# A nanobody against a GH16 domain-containing protein

A tyrosine sits amid the strands that form this site, with small glycines and serines to one side and charged residues to the other. The target is a GH16 domain-containing protein from Verrucomicrobiota, possibly just one domain of it.

Target sequence: MKALPLFSLLAALTLGAAPNTGLKPIWEDNFDAKDYDLKKNWSVGGSARVVDGKLQLETTPKDKPGFWNGSSANTSRSFSHGQGYFEASIRAVQSKNRGWTIFGIRNAKMEIVPSASLSFVFTGADRIEPSLHLVEETGAQRLVPKERVIAMDGGKSYKKFLTYGLQWTATSYIWYVEGRQVHKLSRPIPKEPMYIEFYQNLPEGGLLKDFMNPKLGPEPMQIDWVKVFKIP

Starting nanobody: QVQLVESGGGLVQPGGSLRLSCAASGFTFSNHIMNWYRQVPGQGLEWVTSIYRLGATRYADSVKGRFTVSRDNPKSTVSLQMNSLKPEDTGVYYCMAKKDIFDLDEHWGQGTQVTVSS

Co-folded model of the target and the binder:
Amino acid sequence: MKALPLFSLLAALTLGAAPNTGLKPIWEDNFDAKDYDLKKNWSVGGSARVVDGKLQLETTPKDKPGFWNGSSANTSRSFSHGQGYFEASIRAVQSKNRGWTIFGIRNAKMEIVPSASLSFVFTGADRIEPSLHLVEETGAQRLVPKERVIAMDGGKSYKKFLTYGLQWTATSYIWYVEGRQVHKLSRPIPKEPMYIEFYQNLPEGGLLKDFMNPKLGPEPMQIDWVKVFKIP
Amino acid sequence: QVQLVESGGGLVQPGGSLRLSCAASGFTFSNHIMNWYRQVPGQGLEWVTSIYRLGATRYADSVKGRFTVSRDNPKSTVSLQMNSLKPEDTGVYYCMAKKDIFDLDEHWGQGTQVTVSS
Repeated sequence: MKALPLFSLLAALTLGAAPNTGLKPIWEDNFDAKDYDLKKNWSVGGSARVVDGKLQLETTPKDKPGFWNGSSANTSRSFSHGQGYFEASIRAVQSKNRGWTIFGIRNAKMEIVPSASLSFVFTGADRIEPSLHLVEETGAQRLVPKERVIAMDGGKSYKKFLTYGLQWTATSYIWYVEGRQVHKLSRPIPKEPMYIEFYQNLPEGGLLKDFMNPKLGPEPMQIDWVKVFKIP
Repeated sequence: QVQLVESGGGLVQPGGSLRLSCAASGFTFSNHIMNWYRQVPGQGLEWVTSIYRLGATRYADSVKGRFTVSRDNPKSTVSLQMNSLKPEDTGVYYCMAKKDIFDLDEHWGQGTQVTVSS
């Protein structure tokens, strides 16, 4: 039985690691400033706000039953970046009845071919979906891994903050959880930079078959910080 | 003033067909993703289909192969051809327009009732 070479074992241990080890972010927001003004750097929709140094998003019901107000915060007016690594510290929702809650990056113009939106979709109860929404010559598609659910034991995704990473390169879209690659797709790569989006609203491709249960009380998605890295 | 008006709903037997139409005004129709949602009584909204600005389409698994969405940008209309209808297709069908898949600025129609019953 032959032992593997050390460099082969080291390469296997480093495969799938997030690319930002030892790098400083080129852009960040930690939401911590005294008298923080979210609208200075973020385009804000619905109930998005900063509370105790965390960005919070939640849906609220409309008067018409089964309809909901969404919420969003994005950097479309203030910051975008080309290929690189985007990372956020997120405490997801526990309840399945909060719609889609999303950390994503995306092109400003989703009419240009190709255009992309890379995201994590949080559907509650430790369920996390890597997602790509791609506009290409054959049409718009939402691409998820065949076994896309990242199951966390003991409520890790909603009891504490975890680190989620989104990377795009000249050839690939790559998703990371807690510094480890969880999905990769090789699909057409846009030329236009991407901005950061946090979003919560009705699902596309899924279904809110239950109304938000008012007995559950408020349950926002929370973001502790977001950082962007240039990757050599 | 933004307005979306659905039409073409009605009562149909299982296995039958209906064609829904949505007429839009008050915004640049060709810049919008057009969507159909439905609401079953006692439940929330269910996404049915989307048609993108360049004509690309997506369908819910429950309707794929039976429903066809199309758009006519010069007439500012989107249509939904529904074939092989089933009782579970019963509901109020809403047309919705938005510029982007994650845009909160959604324009909704009033809905049109579709009832599939023997």

Numbering runs sequentially along each chain, so the tyrosine is target Y199 and the nanobody follows no antibody scheme. All structures and shifts in binding are predictions, not measurements. Each mutant is compared with the parent sequence, the best design up to that point.

## CDR2 and CDR3 across the strands

What does Y52L/F102L do? In CDR2, Y52 rests on target H133 and A140 and hydrogen-bonds to E204; in CDR3, F102 lies against target I102, R106 and Y199.

The mutant is predicted to bind about as well, and the parent sequence stays. L52 only grazes target Q141, L102 keeps R106 and Y199, and binder R53 loses its hydrogen bond to the target's M110 backbone. Neither ring seems essential here.

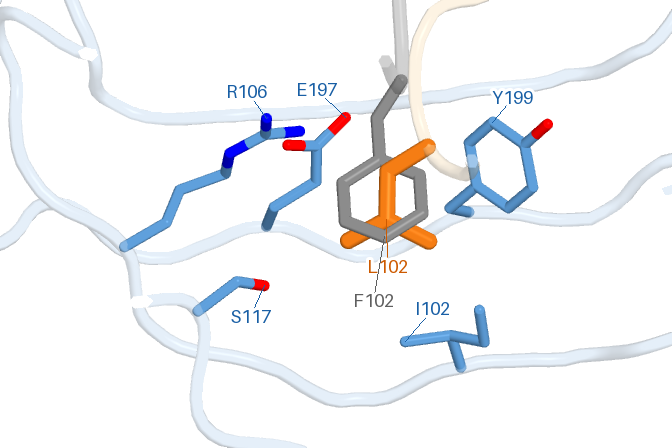
F102L near target I102, R106 and Y199, with the old side chain gray, the new one orange and target residues blue. Throughout, dashed lines are the polar contacts of just the one model drawn; some don't hold up in repeat predictions, and the text doesn't count them.

How does R58Q/L104I fare? CDR2's R58 touches target R142 and forms a salt bridge with E204, while CDR3's L104 contacts target G45, G70, S71, S72, Y199 and N201.

The pair is predicted to be harmless but no improvement, and is not kept. Q58 merely brushes target Q141 and R142, so the salt bridge looks dispensable. I104 retains most of leucine's contacts, as suits a hydrophobic side chain of equal size.

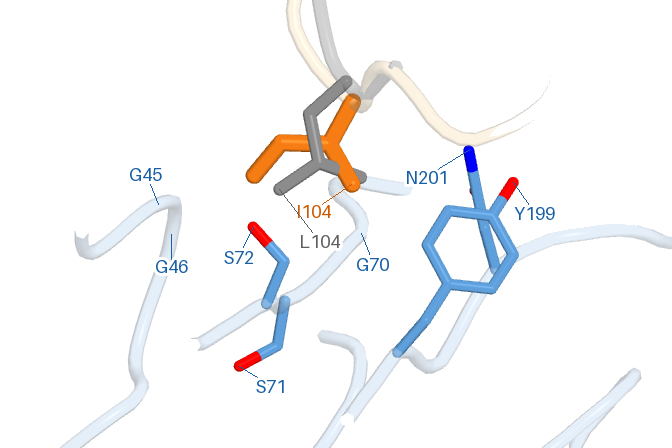
L104I beside target G45, G70, S71, S72 and Y199.

What about D100S/L104F, which replaces that same leucine and the CDR3 aspartate paired with target R106?

This mutant is expected to be a much weaker binder, and the parent sequence stands. No reliable placement emerges. A ring may crowd the leucine's niche, though the removed charge could also matter.

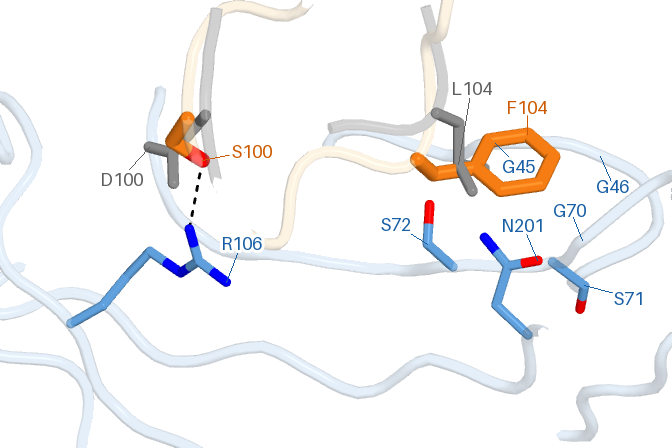
L104F and D100S with target G45, G70, S71, S72 and R106.

What follows from F102R/D103V? F102 meets target I102, R106 and Y199, and its CDR3 neighbor D103 only skims Y199.

The changes are predicted to stabilize the complex and enter the parent sequence. R102 still lies along target I102 and Y199, adding a hydrogen bond to S117 and a salt bridge with E197. V103 lightly touches target Y199 and N201, and binder R53 loses its bond to M110. Arginine plausibly combines a nonpolar stem with a well-placed charge, but removing the aspartate may contribute too.

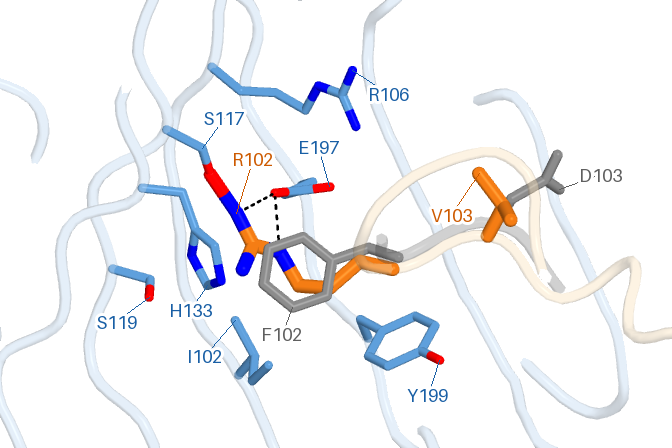
F102R and D103V with target I102, S117, E197 and Y199.

## CDR2 beside target H133 and E204

Y52 now hydrogen-bonds to target H133 and leans on Q141, while V103 grazes Y199 and N201. How does Y52I/V103I compare?

It is a far poorer predicted binder and is dropped; its position on the target is uncertain. Leucine was tolerated at 52 earlier, so losing the ring is an incomplete explanation. Isoleucine's branching or the extra bulk at 103 might be responsible.

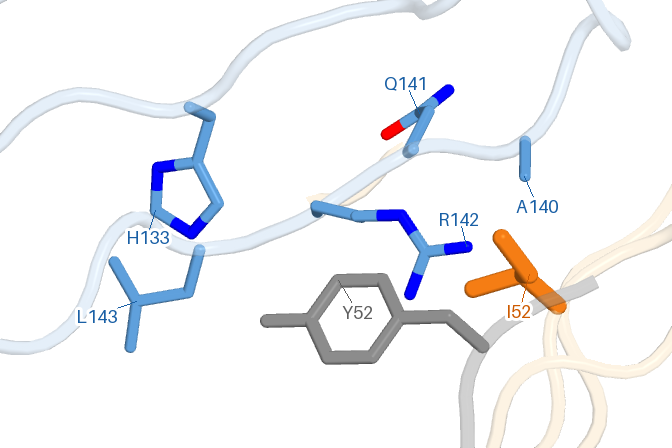
Y52I near target H133 and Q141.

And I33V/Y52G? I33, in CDR1, has no consistent target contact, whereas Y52 engages target H133 and Q141.

The mutant is predicted to bind much worse, with no dependable docking, and is discarded. Glycine may leave a gap or loosen CDR2, although I33V could also disturb the loops.

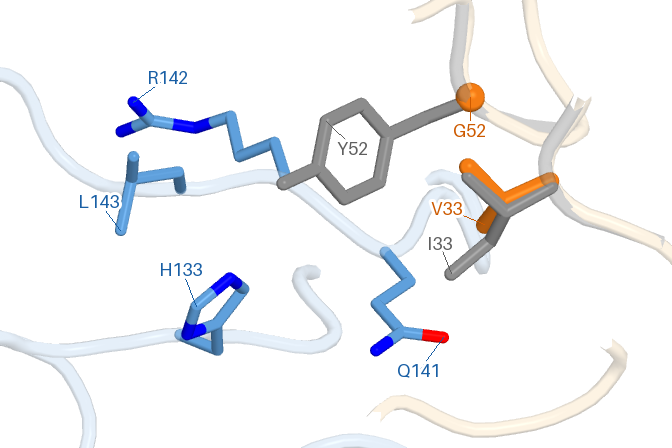
Y52G and I33V laid onto the earlier design's pose, with target H133 and Q141.

What happens with S50E alone, at a CDR2 serine that just reaches target E204?

The change is predicted to destabilize the complex severely and is rejected. The mutant finds no convincing orientation. Repulsion between the glutamates, crowding, or both could explain this.

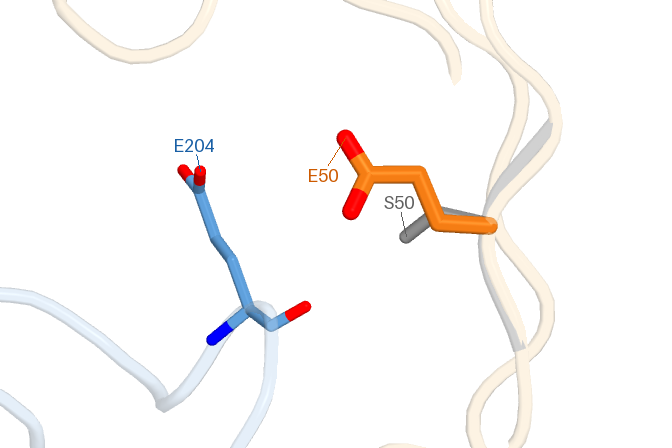
S50E laid onto the earlier design's pose, beside target E204.

## CDR3 around target R106 and Y199

What is the effect of A56D/I101T? CDR2's A56 now makes no lasting contact; CDR3's I101 touches target H133 and hydrogen-bonds through its backbone to R106.

The result is expected to be a weaker binder, so the parent sequence holds. D56 brushes target A140, Q141 and R142. T101 gives up isoleucine's contacts for a backbone hydrogen bond to target Y199, and binder R102 comes close to the like-charged target R106. Lost hydrophobic contact and charge repulsion may both count.

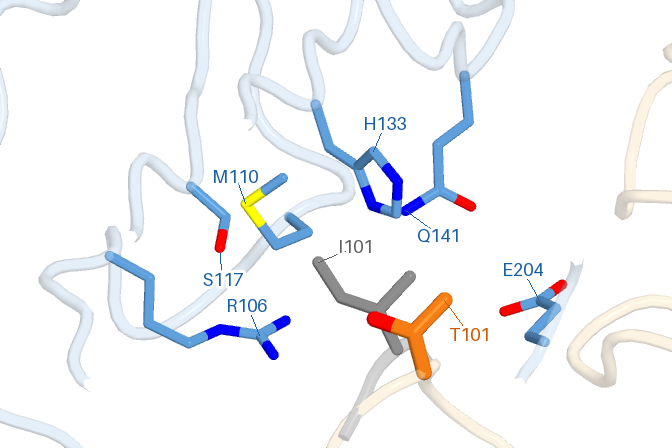
I101T near target R106 and H133.

How does V103L/L104Y do, given that V103 skims target Y199 and N201 and L104 occupies the patch around G45, G70, S71 and S72?

The pair is predicted to be very harmful, yields no trustworthy complex and is set aside. As with phenylalanine, a ring at 104 may be too large, but neither was tried alone.

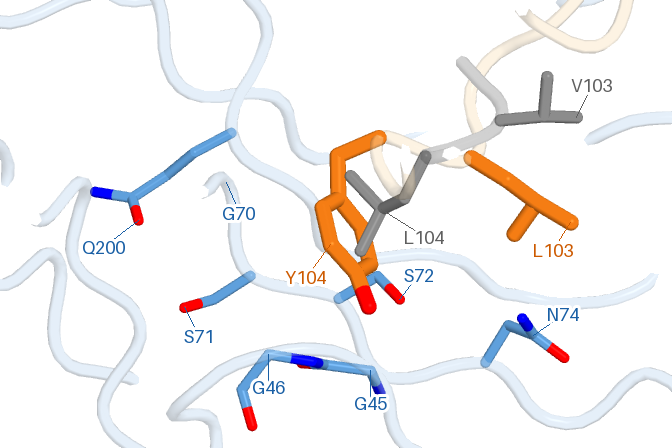
L104Y and V103L with target G45, G70, S71 and S72.

What comes of R58S/D100Y? R58 now lies against target L143, and D100 forms a salt bridge with target R106.

This mutant is predicted to bind better and becomes the parent sequence. S58 makes no regular contact, while Y100 rests on target M110 and E111 and hydrogen-bonds to E111. In the framework, G44 and L45 gain backbone hydrogen bonds with target M212, and E46 trades target L207 for a salt bridge with K209. Tyrosine's reach to the loop may help, though the credit cannot be divided.

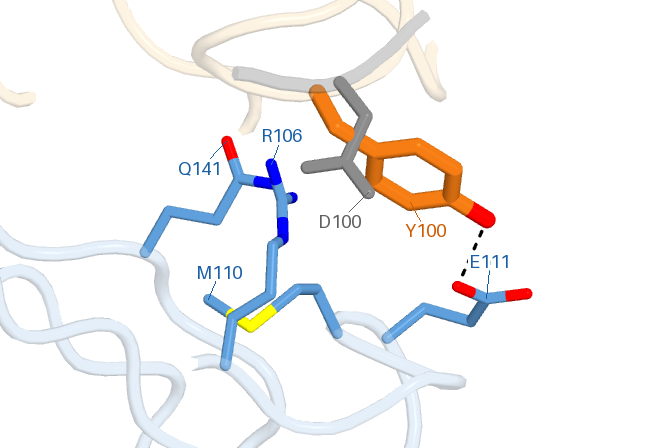
D100Y with target R106, M110 and E111.

What of N35K/I101Y? N35, in CDR1, has no persistent target contact, and I101 meets target H133 and, through its backbone, R106.

Binding is predicted to be far worse, and the changes are left behind. No credible arrangement is found. Tyrosine may overfill the space by H133, or lysine may disrupt the nanobody's own surface.

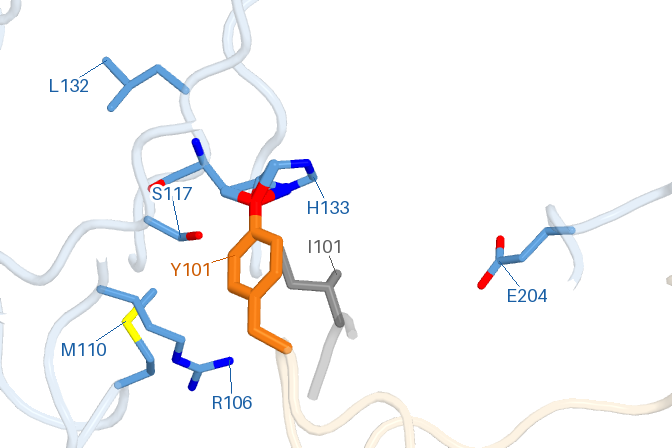
I101Y near target R106 and H133.

## The CDR2 loop and CDR3 contacts

How does L54V/R102K behave? CDR2's L54 touches target A140. R102 contacts target I102 and Y199, bonds with S117 and E197, and sits near R106.

The mutant is a much poorer predicted binder, lacks a well-defined placement and is not adopted. Lysine keeps the charge but may not reproduce arginine's hydrogen bonds; shortening L54 could matter as well.

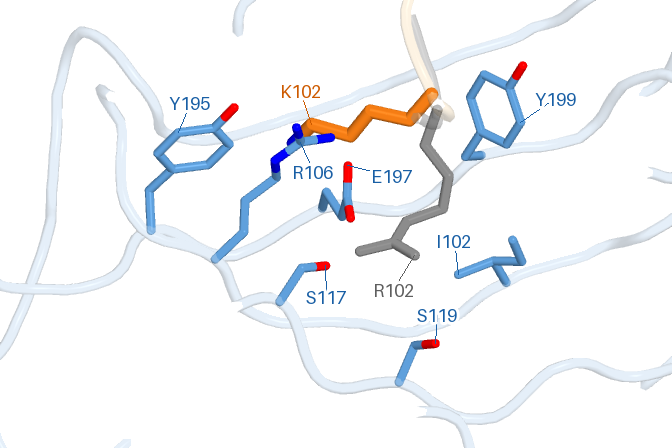
R102K laid onto the earlier design's pose, with target S117, E197 and Y199.

What if the same residues, L54 by target A140 and R102 by E197 and Y199, become L54W/R102A?

These changes are predicted to destabilize the complex greatly, leaving its geometry unresolved, and the parent sequence remains. Alanine probably vacates space that phenylalanine, leucine and arginine all fill, though tryptophan at 54 might clash.

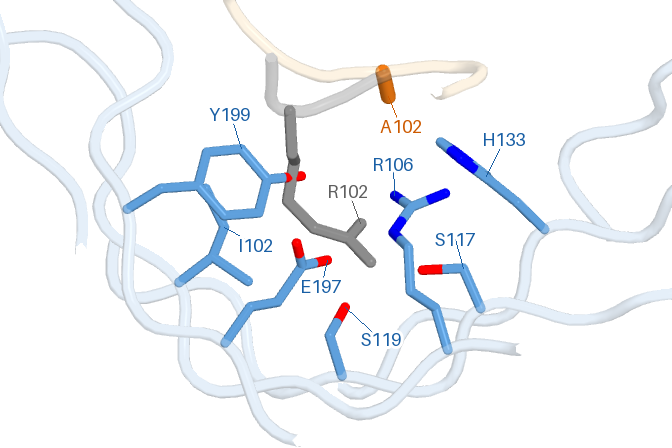
R102A with target I102, S117, E197 and Y199.

Does T57A matter, when this CDR2 threonine has no sustained contact with the target?

It is predicted to be helpful and joins the parent sequence. A57 makes no sustained contact either, and binder R53 loses a hydrogen bond to the target's G139 backbone. The contacts do not explain the gain.

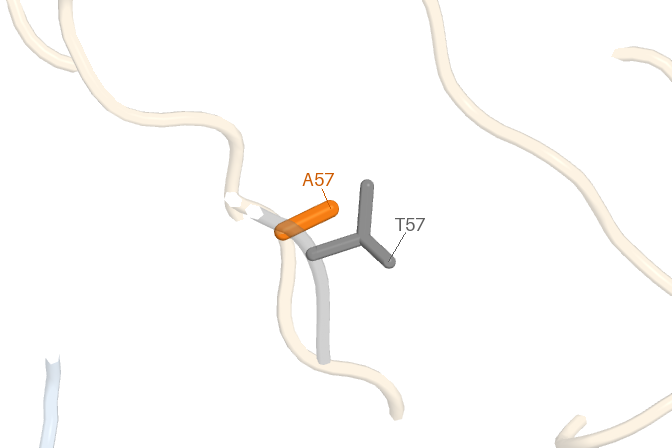
T57A, with no target residue close enough to draw.

Where does S50N/L104M lead? S50 grazes target E204, and L104 contacts target G45, G70, S71, S72 and Y199.

The mutant is expected to be a far weaker binder, has no reliable fit and is abandoned. Asparagine may crowd position 50, as glutamate might, or flexible methionine may suit the niche poorly.

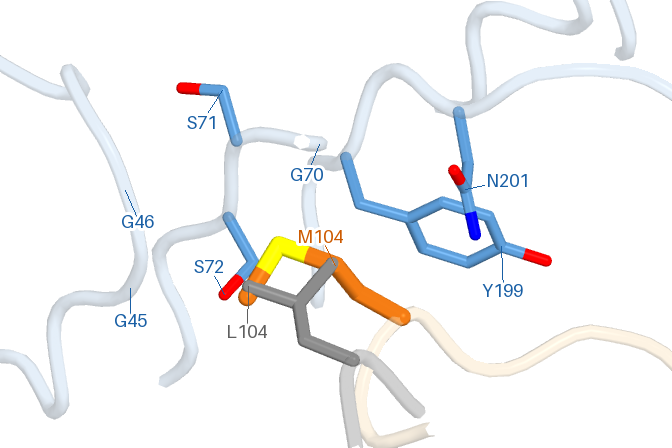
L104M beside target G45, G70, S71, S72 and Y199.

## The whole interface

The best design carries T57A/R58S/D100Y/F102R/D103V. It is predicted to bind far better than the starting nanobody, with a confidently modelled interface.

Final sequence: QVQLVESGGGLVQPGGSLRLSCAASGFTFSNHIMNWYRQVPGQGLEWVTSIYRLGAASYADSVKGRFTVSRDNPKSTVSLQMNSLKPEDTGVYYCMAKKYIRVLDEHWGQGTQVTVSS

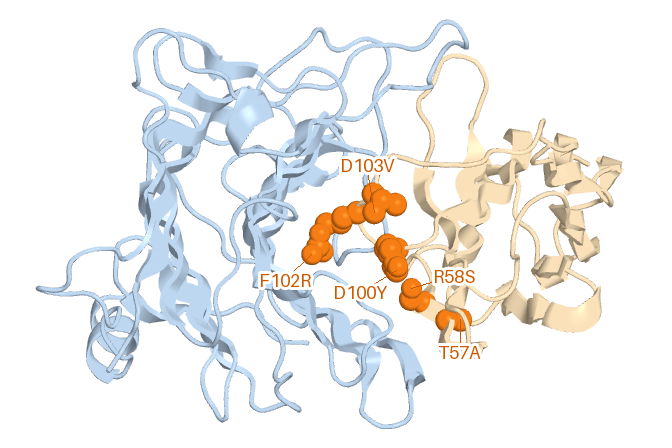
The final complex, with the target pale blue, the binder pale orange and side chains that differ from the start as orange spheres.

The predictions favor a CDR3 with tyrosine at 100 reaching target M110 and E111, isoleucine at 101 against H133, arginine at 102 bridging to S117 and E197, valine at 103, and leucine or isoleucine at 104 beside Y199. In CDR2 they favor small residues at 50, 57 and 58, with Y52 and L54 retained. The framework, never varied, also carries the interface: L45, Y94 and W108 gather around target F67, and W47 covers target P203 to G205.

They disfavor glutamate at 50 most clearly. On the weaker evidence of paired changes, they also argue against glycine or isoleucine at 52, threonine or tyrosine at 101, lysine or alanine at 102, and aromatic rings or methionine at 104.